An arginine, its long aliphatic stalk tipped with a positive charge, stood out from a helix of the target, an antibiotic biosynthesis monooxygenase from Actinomycetota. Around it lay alanines, glutamates and a leucine, with hydrophobic strand residues nearby.

The target sequence: MSQIAVVAKLVAAEGKREELRERLTEHFSRVEQEEGTLVFSWQVDFRDPDAFWAYEVYANREALAAHAEWAAAAVEEMAGLLASPPEVSFCRPMMAKGLPE

The starting binder, a nanobody: QVQLVESGGGLVQPGGSLRLSCAASRSLFYLADLGWYRQAPGKERESVASHSTGGRTNYADSVKGRFTISRDNAKNTVYLQMNSLKPEDTAVYYCTTQLVWETELSWGQGTQVTVSS

Co-folded model of the target and the binder:
């Protein structure tokens, strides 16, 4: 299985929640055009409204690399909106329901 | 195979500063976890600093507040700024890289840092 899953957490700095939400929304339109990005979802944590979670699945290493090239720069640009650097885990899918083949 | 070339080592007096650089022949550098390790004579190699793909940094307790790891993805380069150097920091310093899907580190050849009066 060549797919790569990513789980990420971004926490807004104090007072920056709305600006972070707006910036993530702006970036999502670019994500929507990425053929190799099979799943990309932003979620807000139930208990910490400043915490935003992403669940992502890429078709292969090349798809992840294409996304990450611009996304890494975007995260650097948003550094002032974050309480801390993003927490990011890269995983090989083990089993799944609802993922494209 | 990834090639890593460290530079910036040398002899410095206690309290001095050095900046180590490590140039990598690695595509996809922005998807690499980066690190610096050191090995003093007669001791085990130890982690000094790390910089994850997400930007998180970690430091050995012995260097916190004195050393800073940073990266420049455009130049495929990782740095270690070493301030307030002590004789105990004398070691060969190695840079490392590891793409997020790799299970083993890639290592440089090392650069000598000697802190003595």
């Amino acid at each position: 299985m060549s797919q790569i899953a990513v789980v990420a957490k971004l926490v807004a700095a104090e007072g920056k929640r709305e600006e972070l939400r707006e910036r993530l929304t702006e970036h999502f339109s670019r994500v929507e055009q990425e053929e190799g990005t099979l799943v990309f979802s932003w979620q807000v944590d139930f208990r910490d409204p400043d915490a935003f979670w992403a669940y992502e699945v890429y078709a292969n290493r090349e798809a992840l690399a294409a996304h990450a090239e611009w996304a890494a720069a975007a995260v650097e640009e948003m550094a002032g909106l974050l309480a801390s650097p993003p927490e990011v885990s890269f995983c090989r899918p083990m089993m799944a329901k609802g993922l494209p083949e | 195979q990834v090639q890593l070339v460290e530079s910036g080592g040398g002899l410095v007096q206690p309290g001095g500063s050095l900046r180590l650089s490590c140039a990598a022949s690695r595509s996809l550098f922005y998807l690499a976890d980066l690190g610096w390790y050191r090995q003093a004579p007669g001791k085990e190699r130890e982690s000094v600093a790390s910089h994850s793909t997400g930007g998180r940094t970690n430091y050995a307790d012995s260097v916190k507040g004195r050393f800073t790891i940073s990266r420049d993805n455009a130049k495929n380069t990782v740095y270690l700024q070493m301030n307030s150097l002590k004789p105990e920091d004398t070691a060969v310093y190695y840079c490392t890289t590891q793409l997020v899907w790799e299970t083993e580190l890639s290592w440089g050849q090392g650069t000598q840092v000697t802190v003595s009066s």

Every structure and effect on binding here came from computation, not experiment. Numbering is sequential along each chain, not by an antibody scheme.

Initially, the binder's CDR1 (Leu28, Tyr30, Leu31) covered the helix around target Ala65. In CDR2, Arg56 reached target Pro85, while in CDR3, Val100 met target Phe90 and Trp101 lay against that arginine, Arg61.

The first swap, Thr53Gly in CDR2, weakened the predicted interaction. Threonine had only grazed target Phe90, and the variant could not be placed reliably. Glycine may have made the loop too flexible.

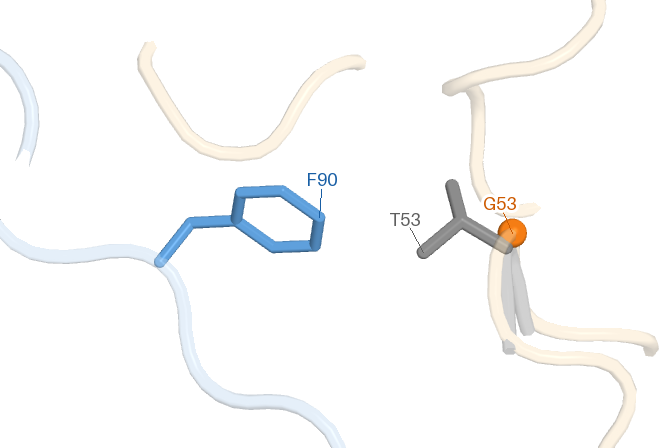
Thr53Gly overlaid on the earlier pose, with the old side chain gray, the new residue orange and target Phe90 blue. Here and below, any dashes link polar atoms that lie close in one sampled model; a bond that most other predictions lack is treated as absent in the text.

Judged against the starting nanobody, the Trp101Gln design had a far looser modelled hold. The indole had rested on target Ile4, Arg61 and Leu64, whereas glutamine gave no dependable pose. A smaller, neutral amide probably offered nothing to replace that packing.

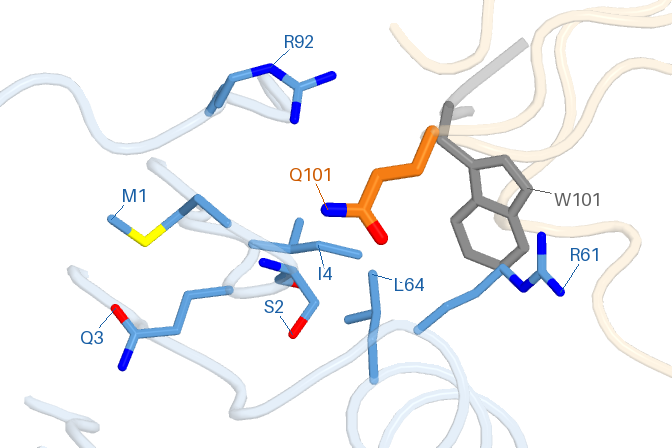
Trp101Gln near target Ile4, Arg61 and Leu64.

The combined effect of Tyr30Val, Gly54Tyr and Trp101Arg on predicted binding was severely detrimental. The binder lost the rings that met target Ala65 and Arg61, and its placement became uncertain. Repulsion between the new arginine and target Arg61 was plausible, but no swap could be blamed alone.

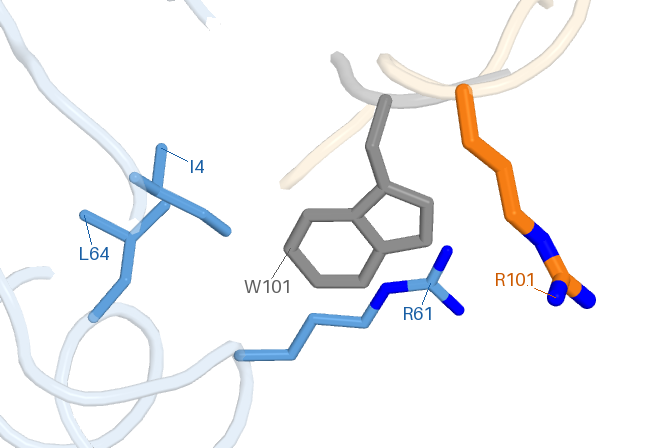
Trp101Arg overlaid on the earlier pose, beside target Ile4, Arg61 and Leu64.

Tyr30Trp yielded a binder expected to grip about as firmly as the original. Tyrosine had covered target Ala65, Ala68 and Glu69 and hydrogen-bonded to the Ala65 backbone. In a different pose, tryptophan met target Ala72, Pro86 and Val88 and hydrogen-bonded to Glu76, apparently an even trade. The starting nanobody remained the current lead.

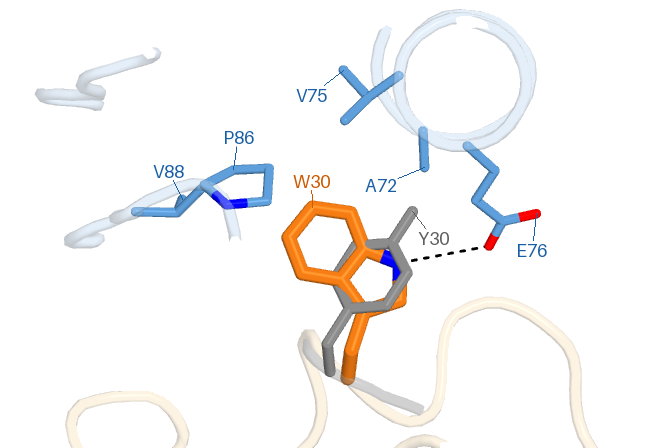
Tyr30Trp near target Ala72, Glu76, Pro86 and Val88, with the old binder overlaid on the new pose.

The thing to know about Leu28Phe, Tyr30Ile, Gly54Arg and Trp101Asp was that together they strengthened the computed interaction. Where leucine had touched only target Ala65, Phe28 also reached Arg61 and Glu62. Ile30 kept tyrosine's helix packing without its hydrogen bond. Replacing a barely engaged glycine, Arg54 lay on target Val88 and Phe90 and paired with Glu56, while Asp101 traded the indole's broad packing for a salt bridge to target Arg61.

The pose shifted, drawing binder Leu31 and Leu99 onto Arg61 and taking Leu31 off target Ala68 and Phe90. Better charge pairing may have helped, though the credit belonged to the set. All four swaps entered the current lead.

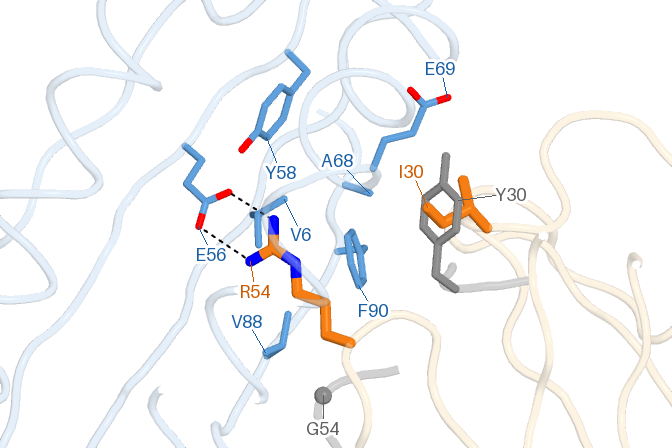
Gly54Arg and Tyr30Ile with target Glu56, Ala68, Glu69, Val88 and Phe90.

Against this new lead, the Thr103Asp design's predicted hold was looser. Neither side chain at this CDR3 position touched the target consistently, so the contacts did not explain the loss.

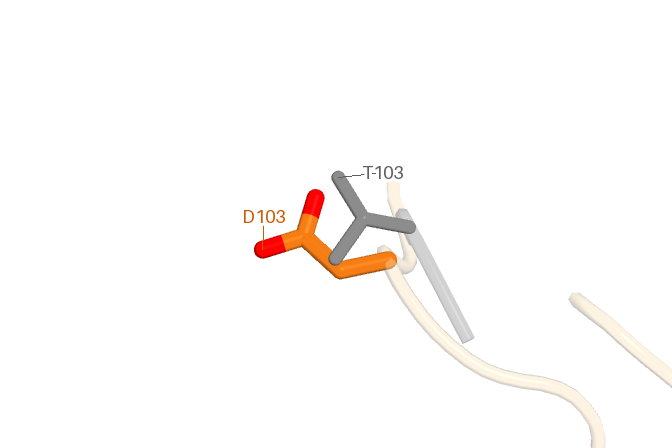
Thr103Asp, with no target residue near enough to draw.

The modelled effect of Phe28Met on binding was strongly unfavorable. The ring had spanned target Arg61, Glu62 and Ala65, but methionine reached only Glu62, and binder Arg54 lost its salt bridge to target Glu56. A flat, rigid side chain seemed to brace the helix better than a flexible one.

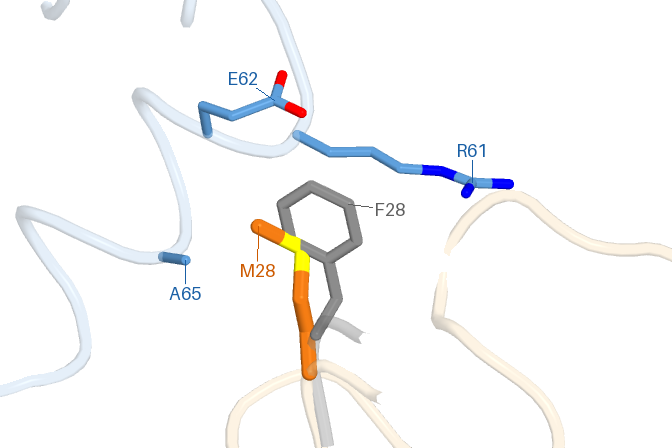
Phe28Met beside target Arg61, Glu62 and Ala65.

Phe28Arg produced a binder predicted to grip far less firmly than the current lead. The ring's helix packing was removed, and no trustworthy pose emerged. Although target Glu62 offered an opposite charge, neighboring Arg61 may have repelled the newcomer.

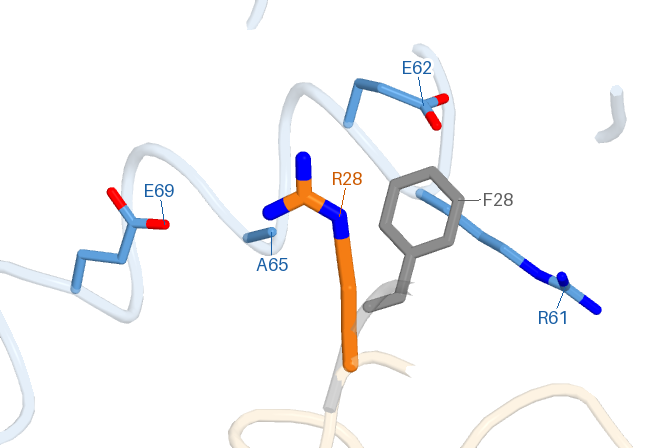
Phe28Arg among target Arg61, Glu62, Ala65 and Glu69.

Asp101Ile greatly weakened the computed interaction. Isoleucine could not replace the salt bridge to target Arg61, and the binder found no clear placement. Although tryptophan had served here in the original pose, the shifted interface appeared to depend on the carboxylate.

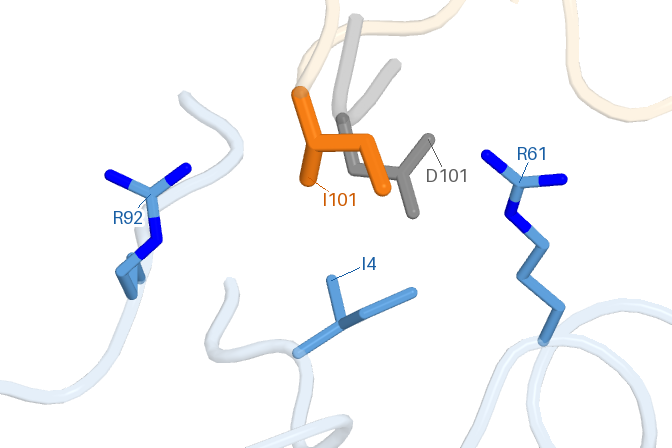
Asp101Ile overlaid on the earlier pose, near target Ile4, Arg61 and Arg92.

Compared with the current lead, the Arg54Trp design had a firmer predicted hold. Tryptophan gave up the salt bridge to target Glu56, kept Val88 and Phe90, and added Ala68, Ala71, Ala72 and Val75. Covering this nonpolar patch was probably worth more than the ion pair, and the swap was carried forward.

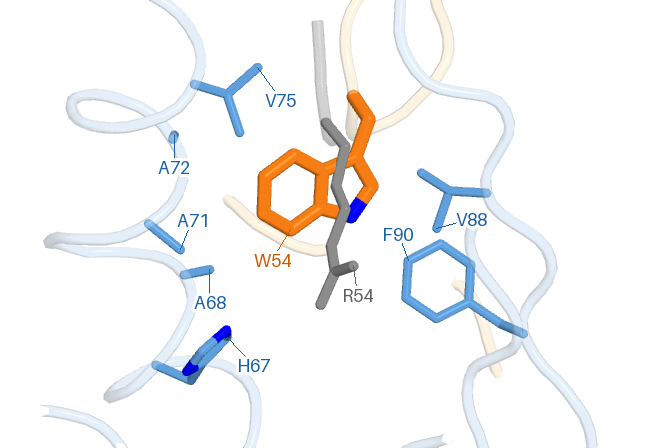
Arg54Trp with target Ala68, Ala71, Ala72, Val75, Val88 and Phe90.

Together, Leu31Phe, Leu99Ile and Asp101Ser had a sharply detrimental effect on expected binding. All the replaced residues had touched target Arg61, and the new pose was unreliable. Losing the salt bridge was one likely cause, but reshaping either leucine could also have contributed.

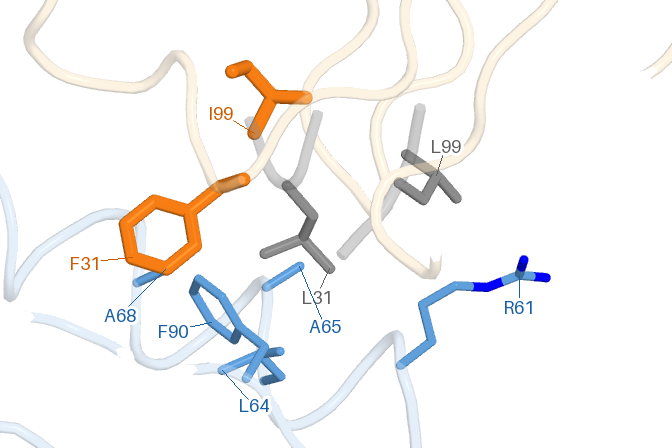
Leu31Phe and Leu99Ile near target Arg61, Leu64, Ala65 and Phe90.

Arg56Gln, Leu99Trp and Asp101Glu yielded a binder with a much weaker modelled grip than the current lead. Gln56 settled on target Pro85, which arginine by then only brushed. Glu101 kept the salt bridge to target Arg61 but lost aspartate's packing on Ile4 and Arg61, and Trp99 made no lasting contact. Binder Trp54 also left target Ala68, and binder Arg26 approached the like-charged Arg61. Preserving the ion pair was evidently not enough.

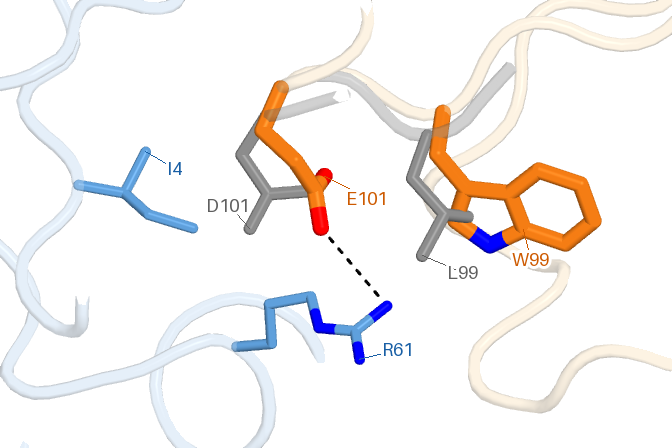
Asp101Glu and Leu99Trp beside target Ile4 and Arg61.

The point about Leu99Trp alone was that it weakened the predicted interaction, though less severely. Like leucine, tryptophan leaned on target Arg61, but binder Arg26 again came close to that positive charge. The bulky ring may have encouraged this repulsive arrangement.

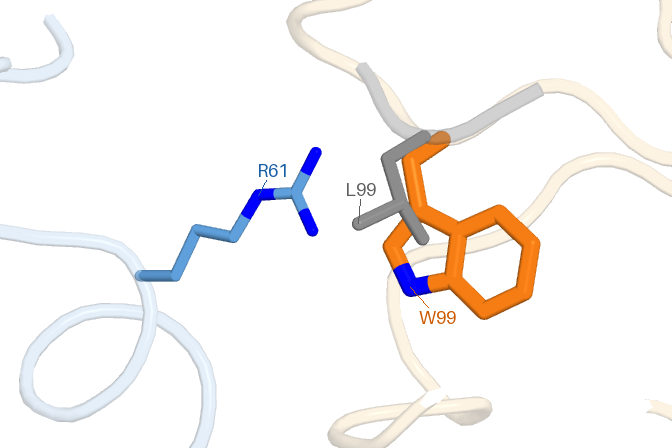
Leu99Trp next to target Arg61.

Set against the current lead, the Leu31Thr design's computed hold was far looser. Leucine had nestled among target Arg61, Leu64 and Ala65, whereas threonine left the pose unresolved. It was presumably too short and polar to fill that space.

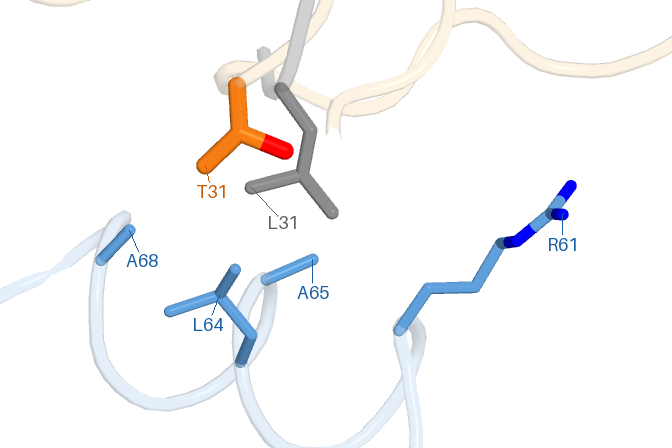
Leu31Thr with target Arg61, Leu64, Ala65 and Ala68.

The effect of Phe28Leu, Leu31Ala and Glu102Tyr on predicted binding was heavily detrimental. Leu28 fell out of steady contact, Ala31 kept target Arg61 and Leu64 but missed Ala65, and binder Ile30 slipped off target Glu69. Tyr102 merely skimmed Arg61, where glutamate had formed a salt bridge. Packing and charge pairing were lost together, so their costs could not be separated.

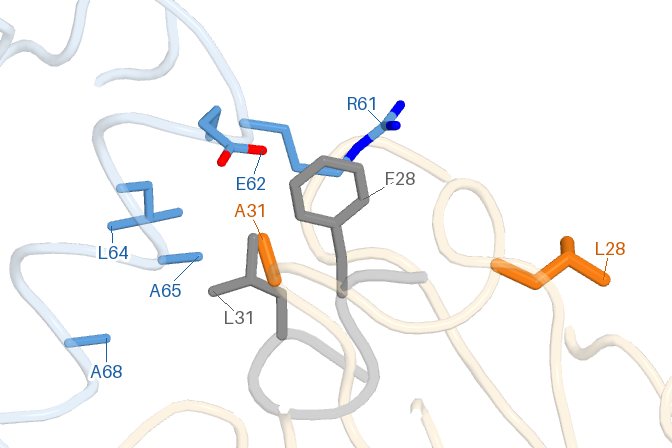
Leu31Ala and Phe28Leu near target Arg61, Glu62, Leu64 and Ala65.

Trp54Ile, Gly55Ala and Arg56His gave a binder expected to grip more firmly than the current lead. Ile54 retained only Val88 and Phe90 of tryptophan's target contacts. His56, replacing a loosely engaged arginine, rested on target Pro85 and hydrogen-bonded to the Pro86 backbone. Ala55, like glycine, made no stable contact but may have stiffened CDR2. Anchoring the loop perhaps offset the smaller hydrophobic footprint, though no swap was tested alone. All three were kept.

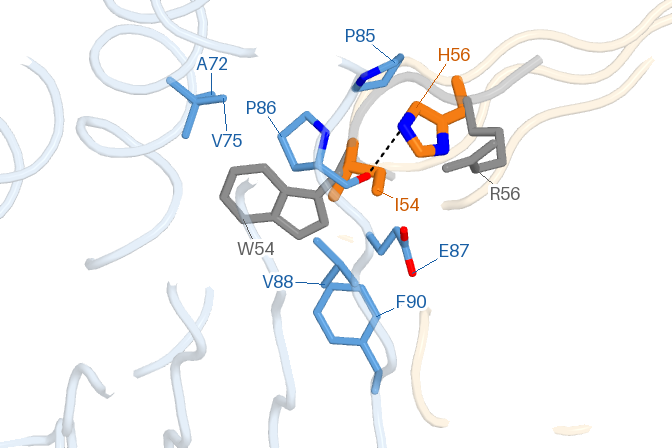
Trp54Ile and Arg56His with target Pro85, Pro86, Val88 and Phe90.

Leu99Phe weakened the modelled interaction relative to that design. Phenylalanine still touched target Arg61, but binder Thr53 and Ile54 both lost target Phe90. Extra bulk in CDR3 seemed to unsettle packing elsewhere, and leucine stayed.

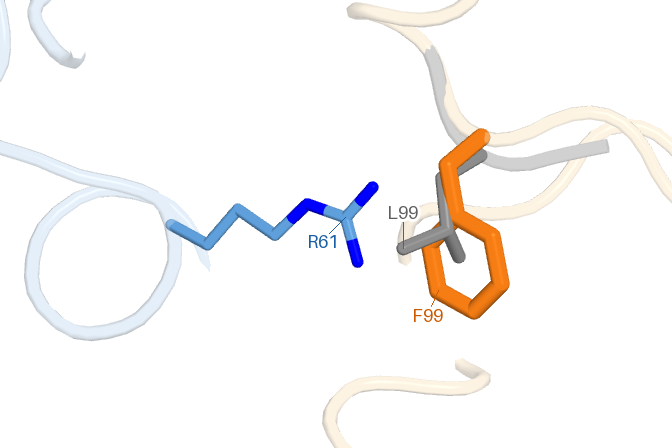
Leu99Phe beside target Arg61.

The best design overall therefore carried Leu28Phe, Tyr30Ile, Gly54Ile, Gly55Ala, Arg56His and Trp101Asp. It was predicted to bind far better than the starting nanobody, with a confidently modelled interface.

Its sequence: QVQLVESGGGLVQPGGSLRLSCAASRSFFILADLGWYRQAPGKERESVASHSTIAHTNYADSVKGRFTISRDNAKNTVYLQMNSLKPEDTAVYYCTTQLVDETELSWGQGTQVTVSS

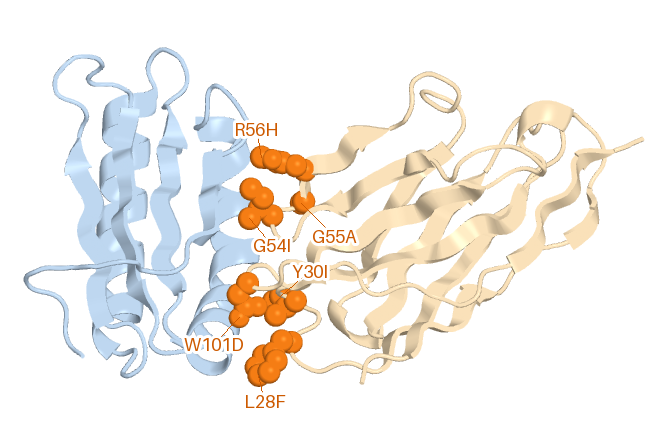
The final complex, with the target pale blue, the binder pale orange and side chains that differ from the start as orange spheres.

Above all, the predictions favored a binder that surrounded target Arg61, with Asp101 and Glu102 pairing with its charge and Phe28, Leu31 and Leu99 packing around it. Binder position 28 did best with an aromatic ring and positions 31 and 99 with leucine, while Ile30 extended the hydrophobic cover along the helix. Target Val88 and Phe90 formed a second anchor, suited to a nonpolar side chain at binder position 54, supported by Thr53 and Val100, with His56 holding the nearby proline loop.

The predictions disfavored removing the acid at binder position 101 once its salt bridge had formed, replacing the ring at 28, shrinking 31, or putting an aromatic at 99, glycine at 53 or aspartate at 103. Designs that brought positive charge toward target Arg61 also fared poorly.